# Tuning a nanobody against alkylmercury lyase

The most distinctive residue at this site on alkylmercury lyase is a helix aspartate, ringed by serines from the starting nanobody's CDR2. Beside it runs a target strand whose backbone hydrogen-bonds to the binder's. Every structure and effect below is a computer prediction, with no experiment to confirm it.

Target: MEITIQSFDGCPNRDLLEQRLAQALNSCGGDVTIAHHSVETPEDAARVGFRGSPTVLIDGVDPFAEGHAFVGLACRVYRTADGPSGSPSVAQLRAAIKDATTGQGEGSAL

Starting nanobody: QVQLQESGGGLVQAGGSLRLSCAASGRTFSTLDMGWFRQAPGKEREFVAAISSSGGSTYDADSVKGRFAISRDNAKNTVYLQMNSLKPEDTAVYYCAAAERPLITFSSRLFDYWGQGTQVTVSS

Backbone model:
Amino acid sequence: MEITIQSFDGCPNRDLLEQRLAQALNSCGGDVTIAHHSVETPEDAARVGFRGSPTVLIDGVDPFAEGHAFVGLACRVYRTADGPSGSPSVAQLRAAIKDATTGQGEGSAL
Amino acid sequence: QVQLQESGGGLVQAGGSLRLSCAASGRTFSTLDMGWFRQAPGKEREFVAAISSSGGSTYDADSVKGRFAISRDNAKNTVYLQMNSLKPEDTAVYYCAAAERPLITFSSRLFDYWGQGTQVTVSS
């Protein structure tokens, strides 16, 4: 499982996502590789479809994407059980990781 | 159509620094996303860092974040990996790689061209 954390410098919620992701991964039994993607220009944001900072991609897929998602250099807001947040909740991250792991059987890919 | 040649590897003491270079020939370098991978003996090749074709965004493996910096000079068709605060666990063969499509993830399968590798050895 490959996880990419996309962000820009100056977004206050990158650390929040990193903390929540660390908690969500604490119960994960599989191999996880984490990389950090720094998106600093409008051109690169458009090129990769950046939906705002922070974004988490699991195997290249944004599990929190909505149909009319904004693309650009802005802070992103997530709907959580406790209201709007600058990052998905730990529960949301655990569910997204579980869904990605369940779809990755050994010897078969989805 | 693209050939990549790494240089700058060698032996260094822990805490030291090295700068790796990768010279590209063939297709236009400025259209390629560039990256570095490494492979230690008995281990699978792992992602280290990557840089977009414009240089406007970078990727860093969690294990090297804050210690390594990737950069590129499109006038010289060269990508660099500045490696600081080196540790014995950084010992590996370092490979330069290039991708024709924009990188969304850091899987080695997304890279189309590979160099021959340069050895980096960090002694304690």

Numbering runs sequentially along each chain and follows no antibody scheme. Each variant is compared with the baseline, the best design up to that point.

## 1. S57Y

Binder S57, in CDR2, hydrogen-bonds to target H37 and, through its backbone, to D44, which it also rests against. Introducing S57Y sharply lowers predicted affinity, and no reliable pose emerges. A tyrosine ring is probably too large for this spot.

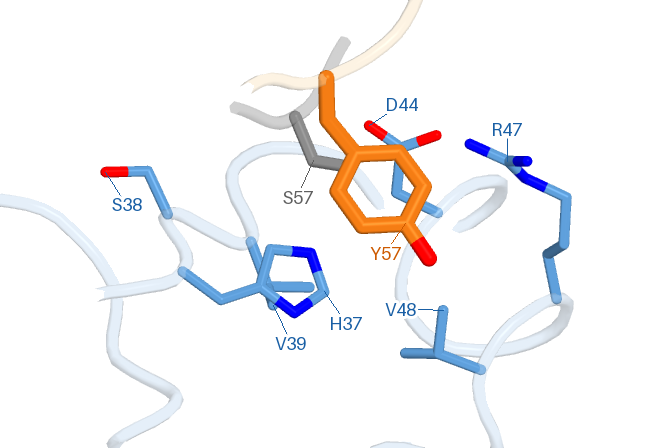
S57Y near target H37 and D44, with the old side chain gray, the new one orange and target residues blue. Dashes in these pictures mark polar contacts in a single prediction; the text goes by what most predictions agree on, which may be fewer bonds.

## 2. G56D+F106H

The backbone of CDR2's G56 bonds to target D44, while F106 in CDR3 lies on target E2, T33 and A35. According to the prediction, this variant binds far worse than the baseline, with no convincing placement. Added negative charge near D44 or a smaller, more polar ring at 106 could be responsible.

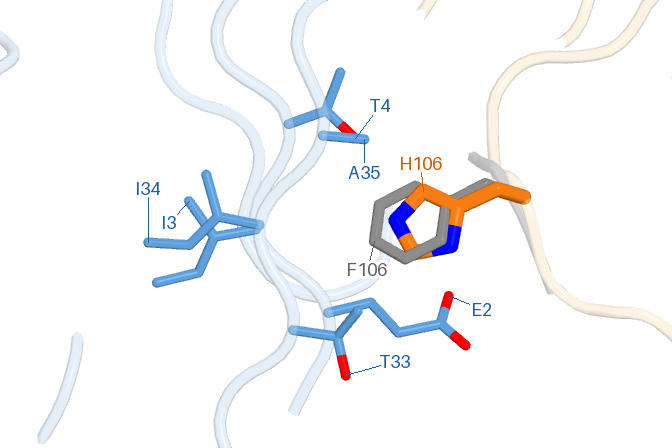
F106H, overlaid on the earlier pose, near target E2, T33 and A35.

## 3. S107H

S107, in CDR3, only grazes target E2. The short version for S107H: worse predicted binding. The pose becomes uncertain, and although serine's marginal contact explains little, there may be limited room here.

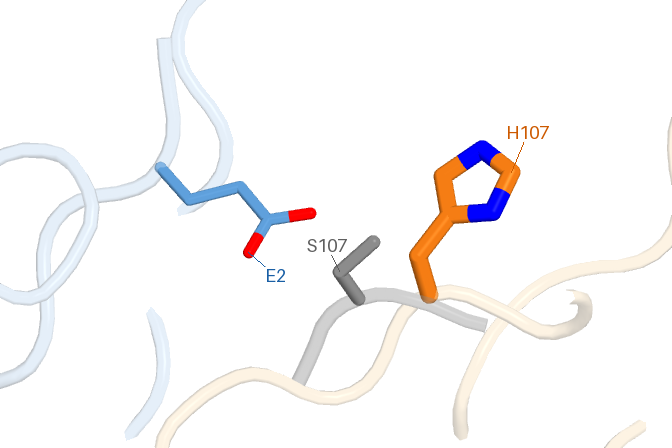
S107H beside target E2.

## 4. F106Y

This substitution adds a hydroxyl to the binder ring covering target E2, T33 and A35. Per the model, binding moves strongly upward, making this the baseline.

Y106 sits against target E2, I3 and A35 and hydrogen-bonds to the I3 and T33 backbones and the T33 side chain. Binder D62 also settles against target H36. The hydroxyl plausibly anchors the ring to polar groups on these strands.

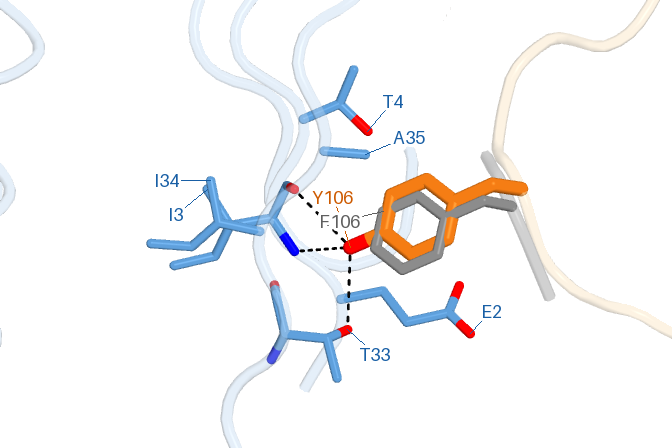
F106Y among target E2, I3, T33 and A35.

## 5. P102Q+S107R

In CDR3, P102 leans on target R47 and S107 brushes target E2. Carrying both substitutions, the binder is predicted to bind far worse and has no dependable pose. Losing proline's rigidity may loosen the loop, or arginine may be too bulky.

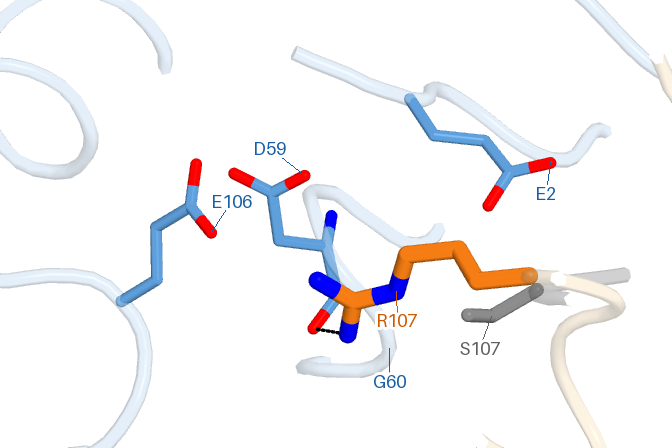
S107R near target E2, D59 and G60.

## 6. G56N+Y106F

In this baseline, binder G56 shares a backbone hydrogen bond with target E40, and Y106 bonds to target I3 and T33. The pair renders the modelled binder less sticky.

N56 contacts target T41, and F106 keeps the ring packing without the hydrogen bonds. Elsewhere, binder S57 trades its bond to H37 for bonds to S38 and D44, S54 releases D44, and I104 meets target V48. The missing hydroxyl is a reasonable suspect given variant 4, though N56 may contribute.

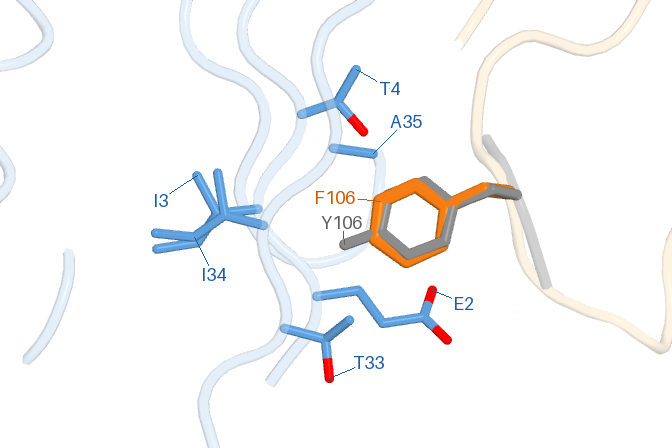
Y106F among target E2, I3, T33 and A35.

## 7. D33E+T58E

CDR1's D33 forms a salt bridge with target R47, and CDR2's T58 pairs backbone to backbone with target S38. Introducing these glutamates greatly lowers predicted affinity and leaves the docking unresolved. The longer side chain may misalign the salt bridge, or extra charge at 58 may suit this acidic region poorly.

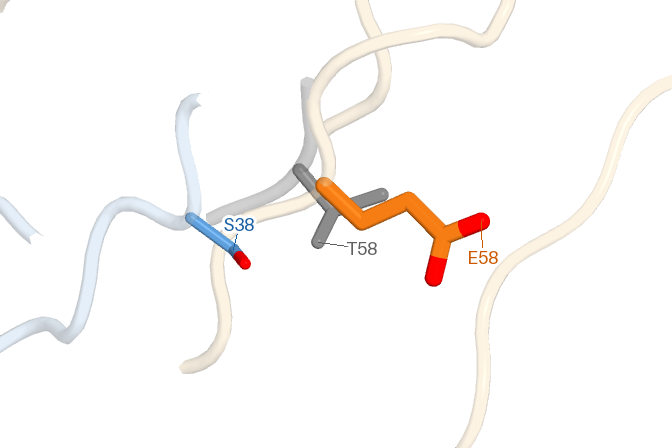
T58E, overlaid on the earlier pose, beside target S38.

## 8. T58P

Here binder T58, the backbone partner of target S38, changes alone. The prediction has this variant binding far worse, without a trustworthy pose. Proline lacks an amide hydrogen and restricts backbone angles, so it probably disrupts the pairing.

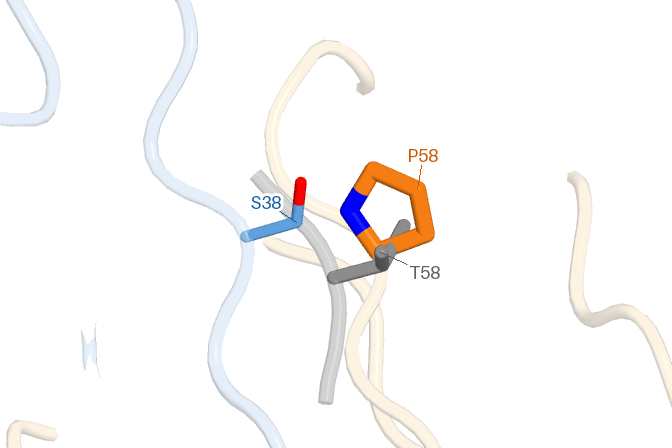
T58P, overlaid on the earlier pose, beside target S38.

## 9. Y106F+S107K

Binder Y106 hydrogen-bonds to target I3 and T33, while S107 hardly reaches target E2. In short, expect much worse binding. No clear pose results, and both the lost hydroxyl and the longer side chain at 107 are plausible causes.

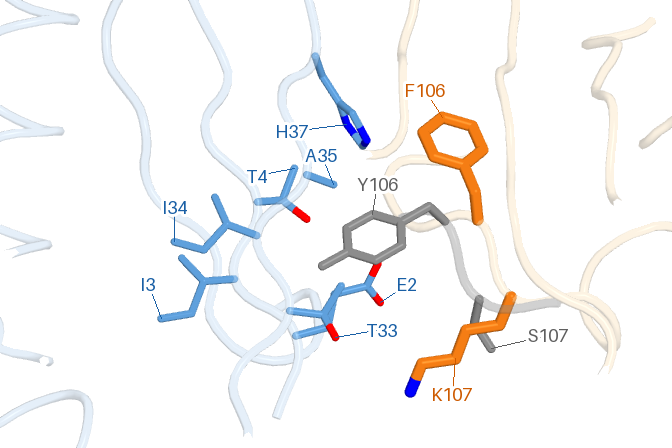
Y106F+S107K near target E2, I3, T33 and A35.

## 10. G56H+Y59I

In CDR2, G56 bonds to the backbone of target E40, and Y59 rests on and hydrogen-bonds to target H37. Computed binding moves upward, so both substitutions join the baseline.

H56 lies against target T41, and I59 keeps nonpolar contact with H37. Binder S57 gives up H37 for bonds to D44 and the E40 backbone, and I104 reaches target V48. The loop may fit the helix better, but this variant cannot divide the credit.

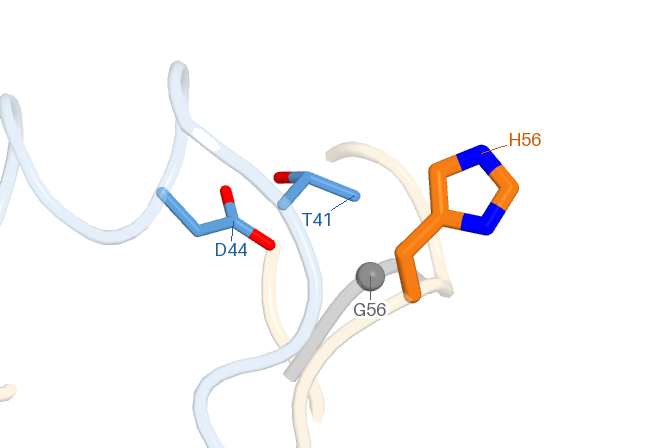
G56H near target T41 and D44.

## 11. T58P

On the updated baseline, binder T58 still pairs with the backbone of target S38. Carrying proline, the binder is again predicted to bind far worse, with no settled pose. The remodelled CDR2 apparently needs that pairing too.

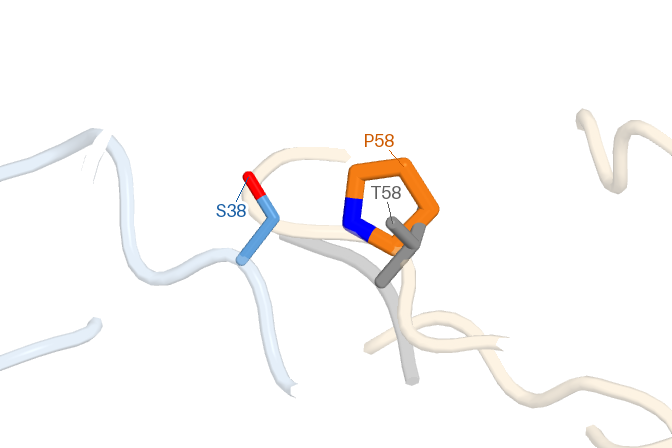
T58P, superimposed on the earlier pose, with target S38.

## 12. S107L

Leucine replaces the binder serine that skims target E2. In the model, this makes the binder much less sticky.

L107 does press against E2, but binder F47 loses target A35, T105 loses G60, and Y106 loses its bond to I3. Bulk here seems to push other contacts out of place.

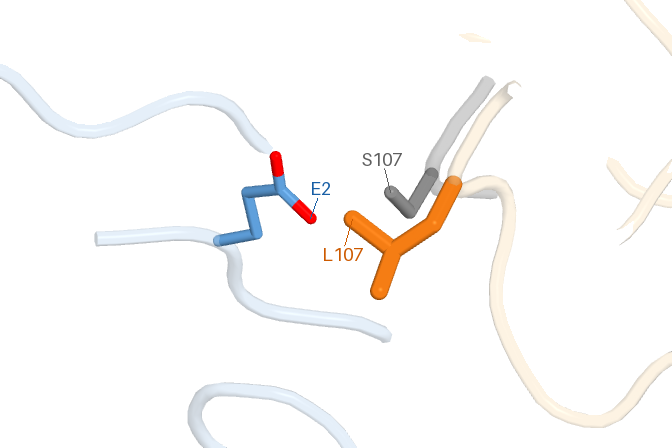
S107L beside target E2.

## 13. S57V

Binder S57 now sits against target D44, hydrogen-bonding to it and to the S38 and E40 backbones. Introducing valine cuts predicted affinity steeply, and no firm placement remains. Its branched, nonpolar side chain probably cannot stand in for a small hydroxyl in this polar niche.

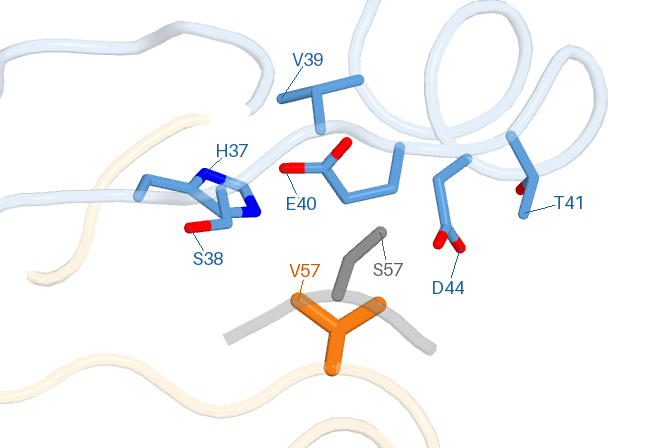
S57V among target S38, E40 and D44.

## 14. D33E+S54G

Binder D33 pairs with the charge of target R47, and S54 in CDR2 hydrogen-bonds to target D44. According to the prediction, the variant binds far worse and its pose is unreliable. Glycine removes a hydroxyl and adds flexibility, while glutamate changes the salt bridge's reach, so either could be at fault.

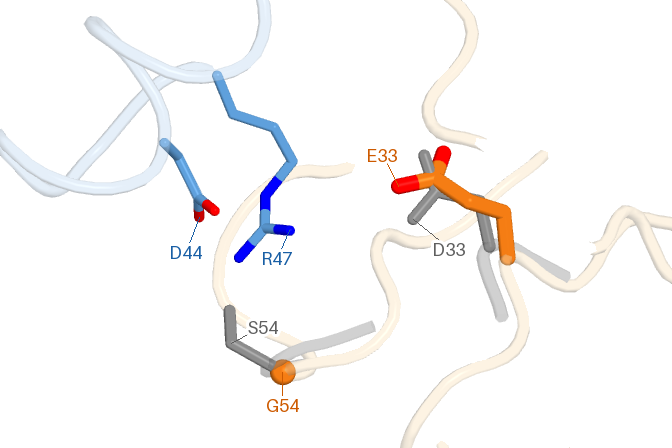
D33E+S54G with target D44 and R47.

## 15. T105G+Y106F

In CDR3, T105 touches target G60, while Y106 covers target E2, I3, T4, T33 and A35 and bonds to I3 and T33. The short version: better predicted binding, and both substitutions carry forward.

G105 only grazes target T4 and L57, and F106 keeps the packing without the hydrogen bonds, so contacts don't explain the gain. Tyrosine was strongly preferred in variant 4, which suggests that context matters. Perhaps glycine lets the loop seat the ring more comfortably, but T105G is never tested alone.

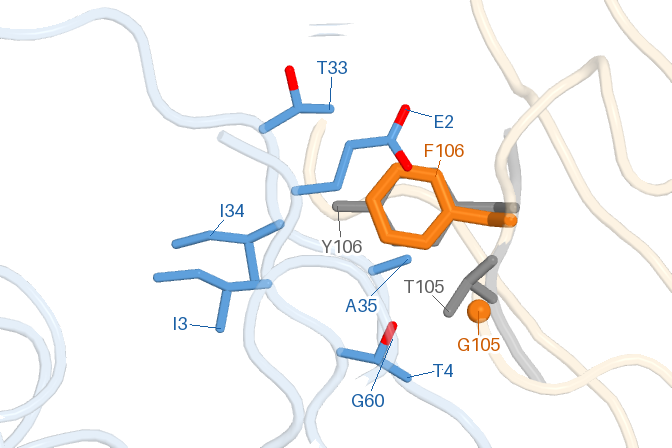
T105G+Y106F near target I3, T4, T33 and G60.

## 16. D33W+S57H

Binder D33 holds target R47, and S57 bonds to target E40 and D44. Per the model, binding moves far downward, leaving no credible pose. Tryptophan cannot form the salt bridge, and histidine probably crowds the space beside D44.

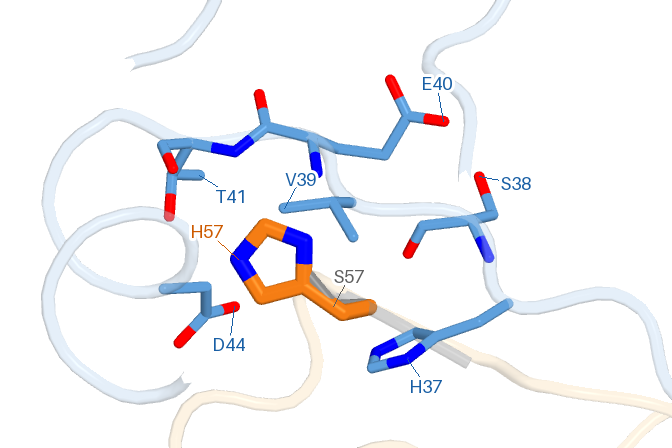
S57H, overlaid on the earlier pose, near target H37, E40 and D44.

## 17. I59Y

This restores the original tyrosine where binder I59 rests on target H37. Carrying it, the binder is expected to bind worse than the baseline.

Y59 touches target T4 and H37 and regains its hydrogen bond to H37, so extra contacts are no guarantee of improvement. This single substitution isolates a preference for isoleucine, perhaps because it is more compact and suits a strand backbone.

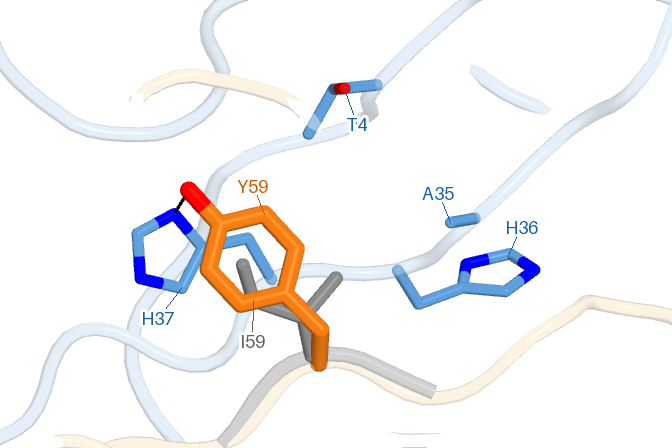
I59Y near target T4 and H37.

## 18. I59T+S107Y

Binder I59 contacts target H37, and S107 lightly brushes target E2 and L110. The pair leaves the modelled binder far less sticky.

T59 touches target H36 and H37. Y107 lies against target E2, D59 and L110 and hydrogen-bonds to D59 and G60. Meanwhile, binder F106 loses E2 and I3 while gaining H37, and S54 loses D44. Bulk at 107 may again displace its neighbour, although threonine could share the blame.

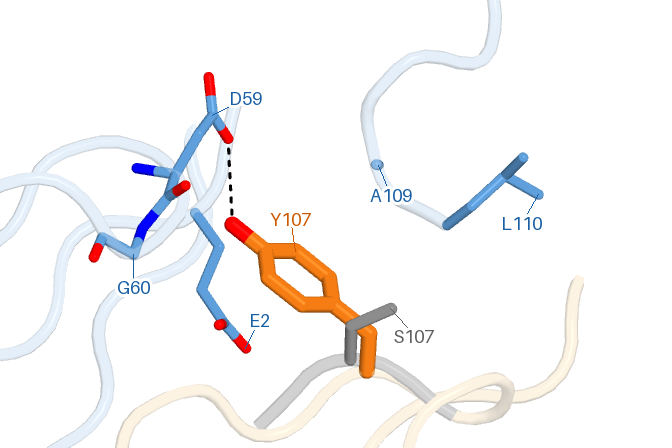
S107Y among target E2, D59, G60 and L110.

## The final design and what this target wants

The best design is variant 15, which differs from the start by G56H+Y59I+T105G and is predicted to bind far better. Position 106 ends as the original phenylalanine.

Final nanobody: QVQLQESGGGLVQAGGSLRLSCAASGRTFSTLDMGWFRQAPGKEREFVAAISSSGHSTIDADSVKGRFAISRDNAKNTVYLQMNSLKPEDTAVYYCAAAERPLIGFSSRLFDYWGQGTQVTVSS

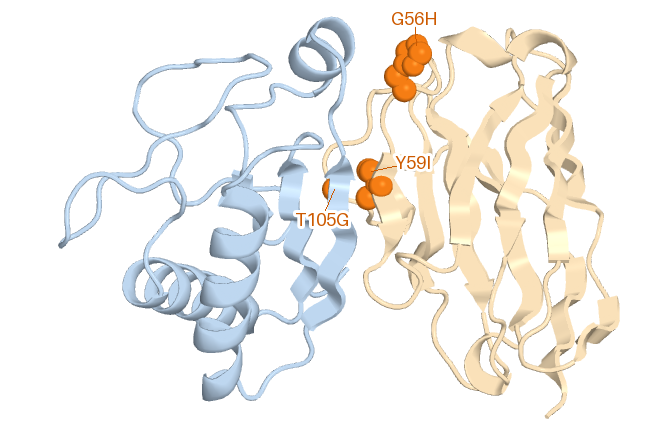
The final complex, with the target pale blue, the binder pale orange and side chains that differ from the start as orange spheres.

At the target helix, the predictions favor keeping binder S52, S54 and S57 around D44, with D33 and P102 against R47 and I104 against V48. Histidine at 56 fits against target T41, though its separate value is unknown.

Along the target strand, they favor intact backbone pairing from binder T58, D60 and D62 to S38, H36 and I34, with isoleucine at 59 over H37. The patch spanning target E2, I3, T4, T33 and A35 suits an aromatic ring at binder 106: tyrosine in the starting context, or phenylalanine alongside G105.

The predictions argue against proline at 58 and against bulky or nonpolar replacements at 57. Changes to D33 also fare badly, though they only appear in pairs. Finally, they favor keeping 107 small: its serine makes almost no contact, yet every variant that enlarges it loses predicted affinity.